Antibody variants against the RelE toxin of Helicobacter pylori

Our target was RelE, the toxin of a toxin-antitoxin addiction module from Helicobacter pylori. The site covered a helical surface, neighbouring strands and the amino terminus.

The target sequence was: MLMIETSKKFDKDLKILVKNGFDLKLLYKVVENLAKEQPLAPKYKDHPLKGALKDFRECHLKPDLLLVYQIKKQENTLFLVRLGSHSELF

We began with this antibody Fv: VH: QVQLVQSGAEVKKPGASVKVSCKASGYSILLFYMHWVRQAPGQGLEWMGWILAVNGETNYAQKVQGRVTMTADTSTSTAYMDLRSLRSDDTAVYYCARQFYTLGLDVWGQGTTVTVSS VL: DIVMTQTPLSLSVTPGQPASISCKSSQSLLNSDGKNLHYWYLQKPGQPPQLLIYEASNRFSGVPDRFSGSGSGTDFTLKISRVEAEDVGIYYCMQLIQGPYTFGQGTKVEIK

In silico complex, binder last:
């Protein structure tokens, strides 16, 4: 199971969402699967990012709620980078 | 490496307060519940409560409700358990332990012995 | 409150022999996602508890395969296929389905 780490920006993203009533279970279910290196269900639309973000992946917790993450295999780490809508992150 | 390091042993008089710290390293405490569990000498484990660091939400066991305050400082990655109006039956080893979602209490602190005696 | 009842409370086992510990909860530990929120811990002498089995049947990282958990709902079992000297200590079951969260009374395992 991968160790779970977060960026400072992810921490700020999460605090705002939780303050506004975000259901943490949506995040926990996805992060658990990612940390166990299990495939996500198709509805999460998990895929690699391109260009400058080619080392990162994103998935959709909701249609317009994105988790940006990176798996650092050599460090045994799931790194959570950003959490938010497409317009907030890009 | 993930670890929880607790503050040192405490000796207290009845009626005093104790504040135990639990410093996390190797992970961000925001996503994790921090539980506090105590164990009186020769006895089993007793759950005291938890704090969720991202929003400061707490949940306390009824037996300690009104006497306990759990806090977290995200800037120092440290959780605290403050127990007031101590009684002799609060003598125990106090543990912090983290939980992610349904994976259980996977990392425990080394324990902090609190002795309450006249 | 969910009461967690362990049996037996004490075991004395010849090295290399199997051991079995039962844990019964006063209410179902099965959540809406089909997970049993039941856990086994070992507390070795002078140490904090350590996680052995999560979600009733999954071995935690680094736990030897001689440990296995089974059960669902209200009845759970920890089995040690061959007890070794390092397995001595007190075994606790725990539920995380409903606050207040509760442990079993503990089962002391000794080598005879």
């Amino acid at each position: 199971m991968l160790m779970i780490e977060t960026s400072k920006k992810f921490d700020k993203d999460l605090k705002i969402l939780v303050k506004n009533g975000f259901d943490l279970k949506l995040l926990y279910k996805v992060v658990e699967n990612l940390a166990k290196e299990q495939p996500l269900a198709p509805k999460y639309k998990d895929h690699p990012l391109k260009g400058a973000l080619k080392d990162f992946r994103e998935c959709h917790l909701k249609p317009d709620l994105l988790l940006v993450y990176q798996i650092k295999k050599q460090e045994n780490t799931l790194f959570l980078v950003r959490l938010g809508s497409h317009s907030e992150l890009f | 490496q993930v670890q929880l390091v607790q503050s040192g042993a405490e000796v207290k008089k009845p009626g005093a307060s104790v504040k135990v710290s639990c410093k996390a390293s190797g992970y961000s405490i925001l996503l994790f519940y921090m539980h506090w569990v105590r164990q009186a000498p020769g006895q089993g484990l007793e759950w005291m409560g938890w704090i969720l660091a991202v929003n400061g939400e707490t949940n306390y066991a009824q037996k300690v409700q009104g006497r306990v305050t759990m806090t977290a400082d995200t800037s120092t990655s440290t959780a605290y358990m403050d127990l007031r109006s101590l009684r002799s039956d609060d003598t125990a080893v106090y543990y912090c332990a983290r939980q992610f979602y349904t994976l259980g209490l996977d990392v425990w602190g080394q324990g902090t012995t609190v002795t309450v005696s006249s | 409150d969910i009461v967690m009842t362990q049996t037996p409370l004490s075991l004395s086992v010849t090295p290399g022999q199997p051991a079995s510990i039962s844990c019964k909860s006063s209410q179902s530990l099965l959540n809406s996602d089909g997970k049993n929120l039941h856990y086994w811990y070992l507390q070795k002498p002078g140490q904090p508890p350590q996680l052995l089995i999560y979600e009733a049947s999954n071995r935690f990282s680094g736990v030897p395969d001689r440990f296995s958990g089974s059960g669902s709902g209200t009845d759970f079992t920890l089995k040690i296929s061959r007890v070794e000297a390092e397995d001595v200590g007190i075994y606790y079951c725990m539920q995380l389905i409903q606050g207040p969260y509760t442990f079993g009374q503990g089962t002391k395992v000794e080598i005879k």

Every structure and effect here was computed rather than measured, with each outcome resting on how a predicted interface was rated. Numbering runs sequentially along each chain, and antibody residues are labelled heavy-chain or light-chain. Each mutant was built on, and compared with, the best design so far, which I will call the template.

The first mutant had glycine in place of heavy-chain Tyr101, a CDR-H3 residue that lay against target Tyr28, Lys29 and Glu32. When we introduced it, we saw far looser predicted binding. Glycine made no steady contact, and heavy-chain Phe100 lost target Tyr28, although heavy-chain Leu31 and Leu52 picked up target Thr6 and Leu24. In this template, the loop apparently depended on the tyrosine ring.

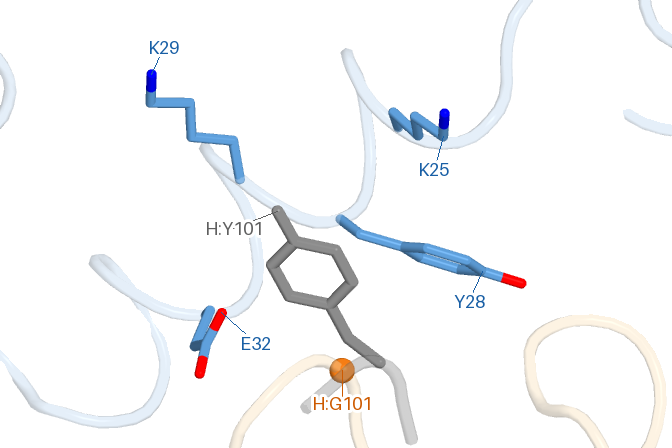
Glycine in place of heavy-chain Tyr101, with the old side chain gray, the new residue orange, and target Lys25, Tyr28, Lys29 and Glu32 blue. Dashes in these pictures mark polar contacts in a single prediction; the description keeps to bonds found in a majority of the models.

Next came tryptophan in place of heavy-chain Phe100, which nestled against target Ile4, Tyr28 and Val31. Under this mutation, the modelled interaction was disfavoured. Tryptophan reached the same partners, but heavy-chain Tyr101 came off target Glu32. The larger ring may have crowded this hydrophobic patch and shifted its neighbour.

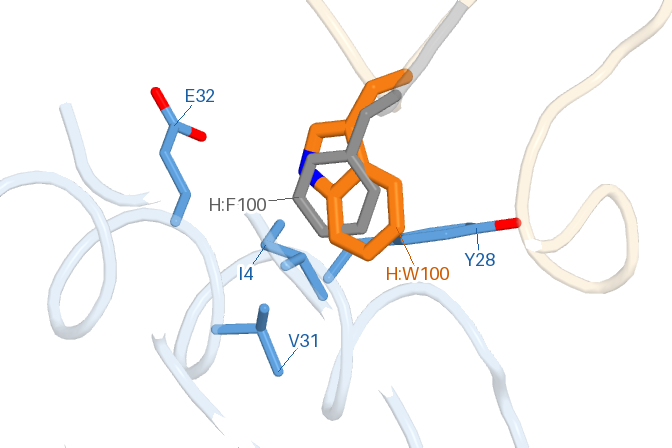
Tryptophan in place of heavy-chain Phe100, with target Ile4, Tyr28, Val31 and Glu32.

A double mutant put alanine in place of heavy-chain Leu103, which touched target Met1, and tyrosine in place of light-chain Asp33, which formed a salt bridge with target Lys29. Think of this pair as a large downgrade to predicted binding. Alanine still met Met1, but tyrosine only grazed Lys29, and heavy-chain Tyr101 lost that lysine too. Losing the charge pair was a plausible cause, though neither mutation was tested alone.

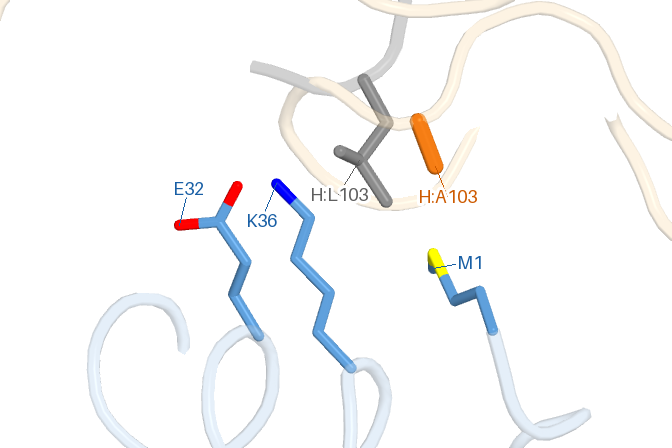
Alanine in place of heavy-chain Leu103, with target Met1, Glu32 and Lys36.

In CDR-H1 we had valine in place of heavy-chain Leu30 and proline in place of heavy-chain Leu31. The first leucine had touched target Asp11 and Lys15, and the second target Phe10, Leu14 and Tyr28. Incorporating both boosted predicted affinity, and this mutant became the template. Valine kept the same partners, while proline settled on target Thr6 and preserved a backbone hydrogen bond to target Tyr28. Heavy-chain Tyr27 and Thr74 gained target Glu5 and Lys15, respectively. Smaller side chains and a stiffer backbone may have reseated the loop, but the credit belonged to the pair.

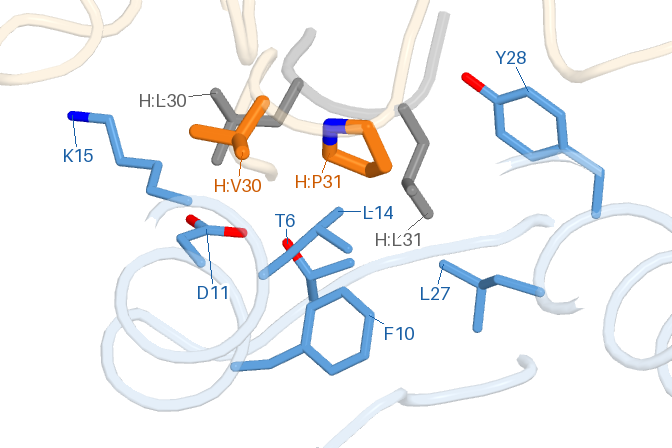
Valine and proline in place of heavy-chain Leu30 and Leu31, with target Thr6, Phe10, Asp11, Leu14, Lys15, Leu27 and Tyr28.

Then came tyrosine in place of light-chain Phe60, a CDR-L2 residue resting on target Met1. Versus the template, this was predicted to be about as good a binder, and it was not kept. The ring still met Met1, and heavy-chain Val2 gained target Met3. The added hydroxyl seemed to matter little.

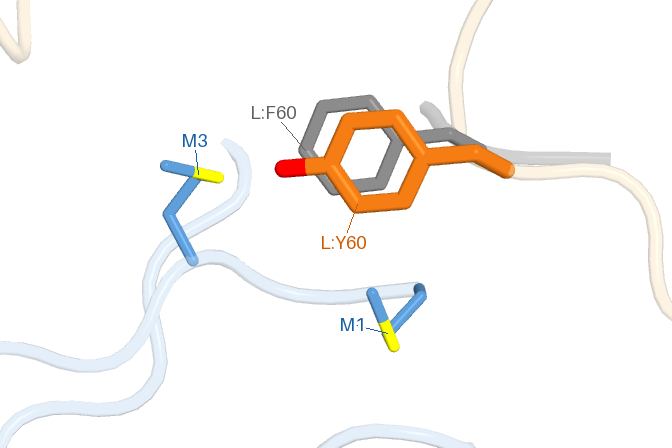
Tyrosine in place of light-chain Phe60, with target Met1 and Met3.

Another mutant had histidine in place of heavy-chain Val30, which sat against target Asp11 and Lys15. In terms of computed binding, it was a step backward. Histidine kept only Asp11, and hydrogen bonds disappeared between heavy-chain Ser28 and target Thr6 and between heavy-chain Thr74 and target Lys15. Despite some new packing nearby, the ring probably fitted less well than compact valine.

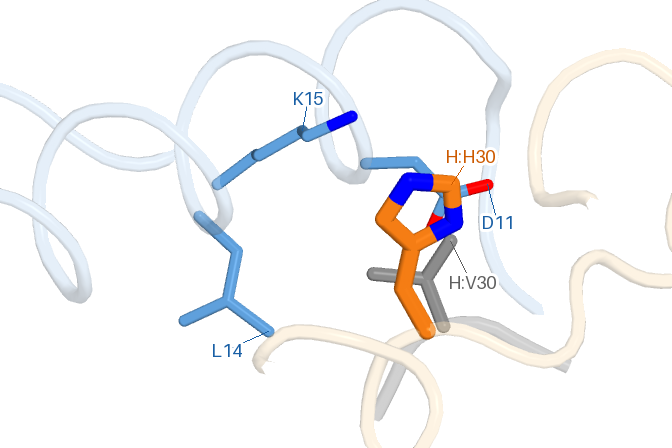
Histidine in place of heavy-chain Val30, with target Asp11, Leu14 and Lys15.

We next had glycine in place of heavy-chain Gln99, a CDR-H3 residue with no lasting target contact. With it, we saw tighter predicted binding, and the mutation joined the template. Glycine made no contact either, but target Glu32 gained packing from heavy-chain Phe100 and a backbone hydrogen bond from heavy-chain Thr102, while heavy-chain Tyr101 let go of target Lys29. The benefit was presumably indirect, with glycine letting the loop settle around the glutamate.

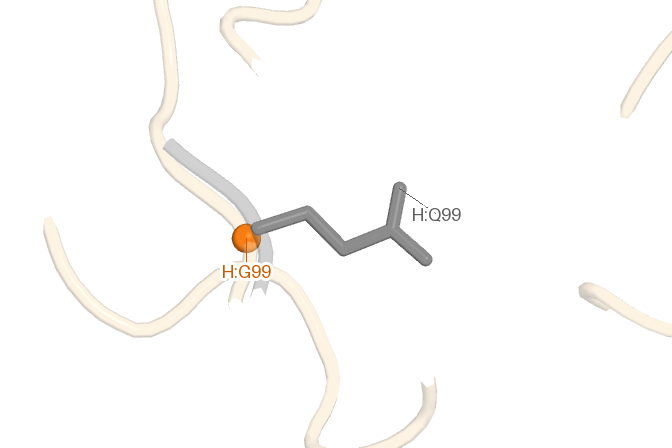
Glycine in place of heavy-chain Gln99, with no target residue near enough to draw.

After that came asparagine in place of heavy-chain Leu103, which now lay against target Met1 and Glu32. In this mutant, the predicted interaction was disfavoured. Asparagine kept both partners, so the contacts alone did not explain it. A polar amide may simply have suited the methionine less than leucine did.

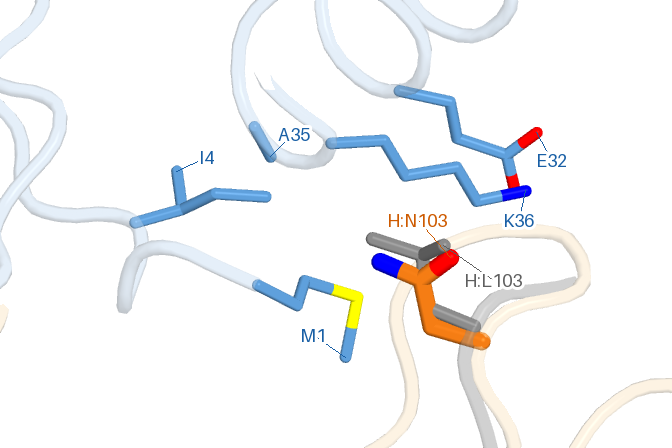
Asparagine in place of heavy-chain Leu103, with target Met1, Ile4, Glu32, Ala35 and Lys36.

In CDR-L2, we had valine in place of light-chain Ser61, which hydrogen-bonded to target Asn76. Think of this as roughly neutral for modelled binding, leaving the template unchanged. Valine merely brushed target Met1, Met3 and Asn76, suggesting that the hydrogen bond had been worth little.

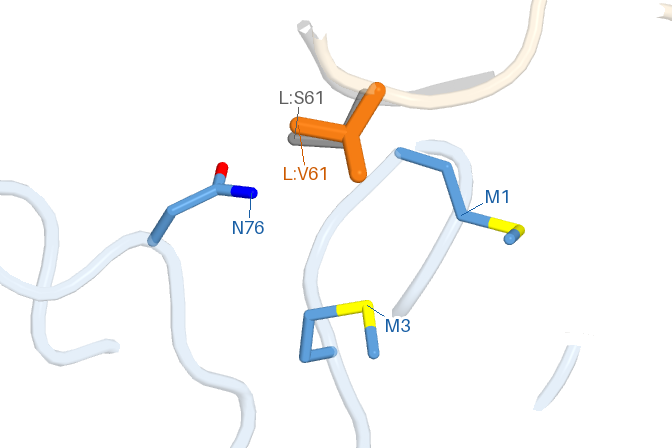
Valine in place of light-chain Ser61, with target Met1, Met3 and Asn76.

The next mutation was glutamate in place of heavy-chain Asp106, a CDR-H3 residue that just reached target Met3. Incorporating it raised computed affinity, and it was carried forward. Glutamate made only glancing contact with target Met1 and Met3, and light-chain Tyr54 lost target Lys36. The same charge now had a longer reach, but the contacts did not account for the gain.

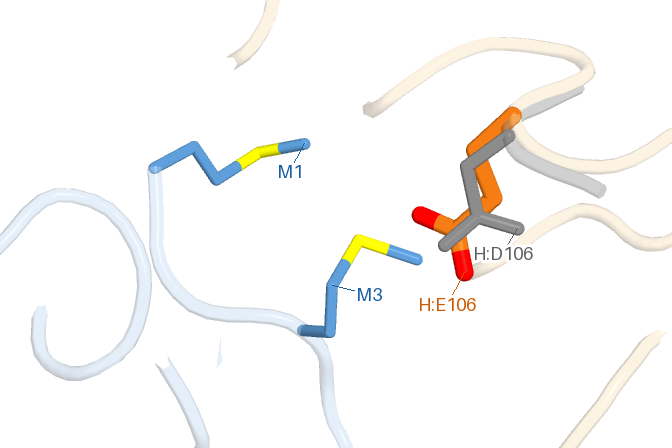
Glutamate in place of heavy-chain Asp106, with target Met1 and Met3.

Another pair put glycine in place of heavy-chain Ser28, which hydrogen-bonded to target Thr6 and Asp11, and proline in place of light-chain Gly99, a CDR-L3 residue without a steady target partner. Against the template, this was predicted to bind about equally well, and it was set aside. Glycine lost those bonds, and proline stayed out of contact. Heavy-chain Val2 gained target Glu5, while heavy-chain Asn55 lost target Val18. Either the serine's bonds were dispensable or other changes offset them.

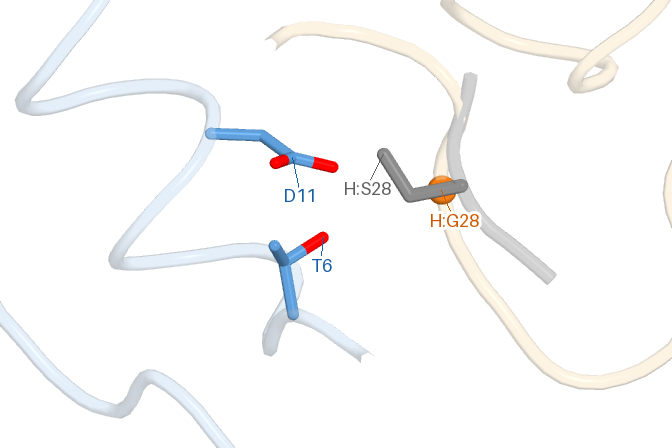
Glycine in place of heavy-chain Ser28, with target Thr6 and Asp11.

In the framework, we had arginine in place of light-chain Tyr54, which leaned on target Met1. For predicted binding, this was neither a clear gain nor a clear loss, and the template stood. Arginine kept Met1, perhaps using its long hydrocarbon stem as a substitute for the ring. Light-chain Phe60 lost that methionine and heavy-chain Tyr101 lost target Lys25, at little apparent cost.

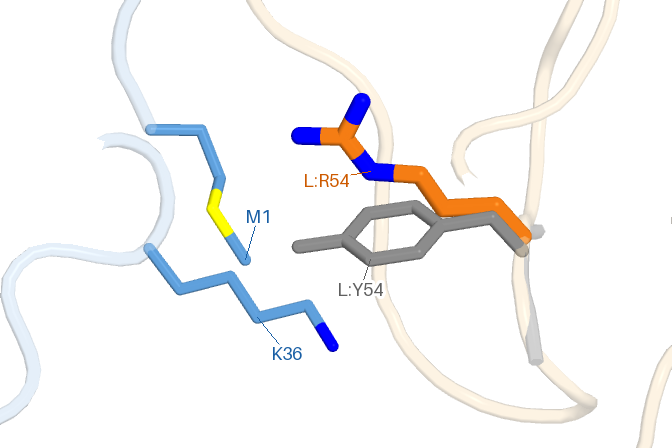
Arginine in place of light-chain Tyr54, with target Met1 and Lys36.

Glycine in place of heavy-chain Tyr101 then came up again, with the tyrosine now touching target Lys25, Tyr28 and Glu32. This time we saw roughly steady predicted binding, and the template kept its tyrosine. Glycine only skimmed Tyr28 and Glu32, while heavy-chain Thr102 packed against that glutamate and heavy-chain Leu52 reached target Leu24. The mutations accumulated since the start had probably made the interface less reliant on this ring.

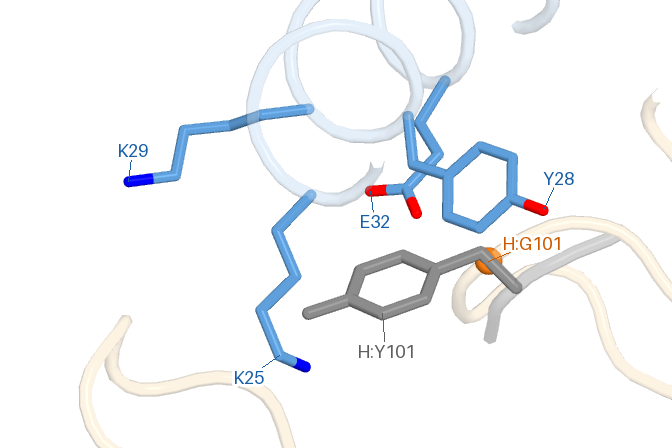
Glycine in place of heavy-chain Tyr101, with target Lys25, Tyr28, Lys29 and Glu32.

In CDR-L1 came glutamate in place of light-chain Asn36, which had no stable contact with the target. Under this mutation, the modelled interaction was essentially unaffected, and it was not adopted. Glutamate found no partner either, so its charge was probably too remote to matter.

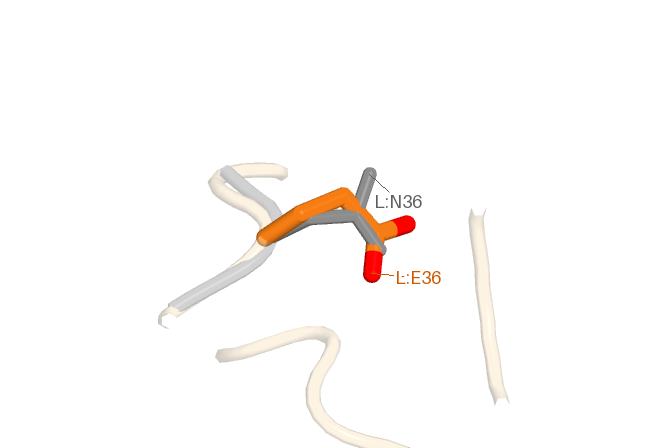
Glutamate in place of light-chain Asn36, with no target residue near enough to draw.

We then had phenylalanine in place of heavy-chain Tyr33, which rested against target Tyr28 from CDR-H1. Think of it as about neutral for predicted binding, with no change of template. The contact survived, suggesting that it needed the ring more than the hydroxyl.

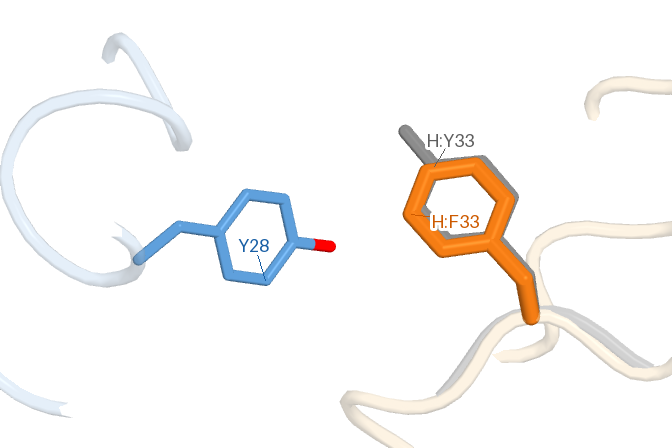
Phenylalanine in place of heavy-chain Tyr33, with target Tyr28.

Next was valine in place of heavy-chain Ser28, the hydrogen-bond partner of target Thr6 and Asp11. Incorporating it reduced predicted affinity. Valine lost both bonds and lay against target Glu5, while heavy-chain Tyr27 moved from that glutamate to target Lys8. Since glycine had been tolerated here, albeit in a double mutant, branched bulk seemed a likelier cause than the lost bonds alone.

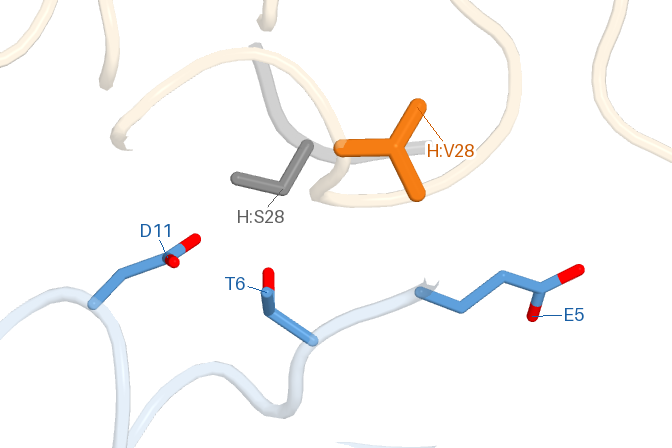
Valine in place of heavy-chain Ser28, with target Glu5, Thr6 and Asp11.

A further mutant had aspartate in place of heavy-chain Val54 and asparagine in place of heavy-chain Thr102. The valine, in CDR-H2, had covered target Leu14, Lys15 and Val18, and the threonine had hydrogen-bonded to target Glu32 through both backbone and side chain. In terms of predicted binding, this was a long step backward. Aspartate hardly reached target Leu14, Val18 and Leu24, asparagine lost both bonds, and other contacts with target Thr6 and Val18 fell away. A charge on a hydrophobic patch and a loosened hold on the glutamate could each have hurt, and we could not separate them.

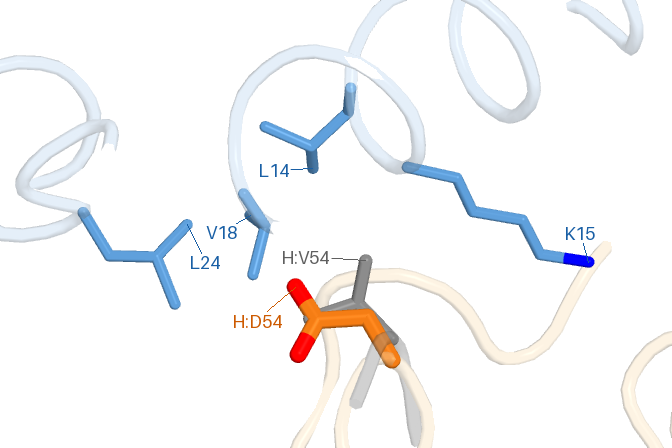
Aspartate in place of heavy-chain Val54, with target Leu14, Lys15, Val18 and Leu24.

The best design therefore carried four heavy-chain mutations: valine in place of Leu30, proline in place of Leu31, glycine in place of Gln99 and glutamate in place of Asp106. It was predicted to bind far better than the start, with a confidently modelled interface.

Its sequence was: VH: QVQLVQSGAEVKKPGASVKVSCKASGYSIVPFYMHWVRQAPGQGLEWMGWILAVNGETNYAQKVQGRVTMTADTSTSTAYMDLRSLRSDDTAVYYCARGFYTLGLEVWGQGTTVTVSS VL: DIVMTQTPLSLSVTPGQPASISCKSSQSLLNSDGKNLHYWYLQKPGQPPQLLIYEASNRFSGVPDRFSGSGSGTDFTLKISRVEAEDVGIYYCMQLIQGPYTFGQGTKVEIK

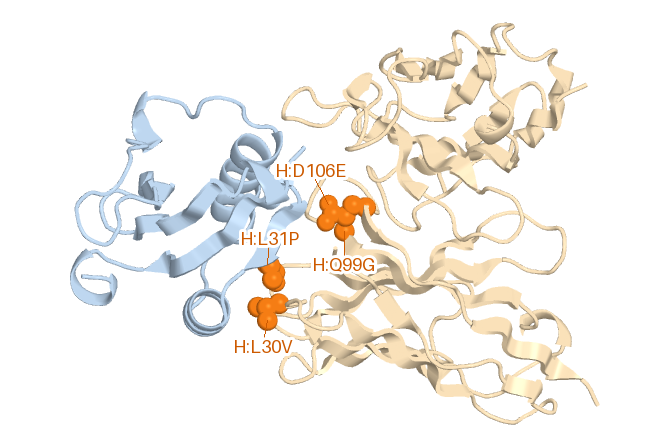
The whole final complex, with the target pale blue, the antibody pale orange and the side chains that differ from the start as orange spheres.

So what did this target want from a binder? In CDR-H3, the predictions favoured heavy-chain Phe100 on target Ile4, Tyr28 and Val31, hydrophobic heavy-chain Leu103 on target Met1, and heavy-chain Gly99 and Glu106, which helped with little direct contact. In CDR-H1, they favoured compact heavy-chain Val30 and Pro31 together, with a small residue at heavy-chain position 28. The best model also held target Glu32 with heavy-chain Thr102 and light-chain Lys35, paired target Lys29 with light-chain Asp33, and covered target Leu14 and Val18 with heavy-chain Val54, although none of these was tested alone.

The predictions argued against a larger ring at heavy-chain position 100, a polar amide at 103, histidine at 30 and valine at 28, and against the double mutants that broke the target Lys29 salt bridge or put a charge beside target Leu14. They were tolerant of the changes tried at light-chain positions 36, 54, 60 and 61. Heavy-chain Tyr101 mattered greatly in one template and little in another, so its ring was best judged in the context of the design around it.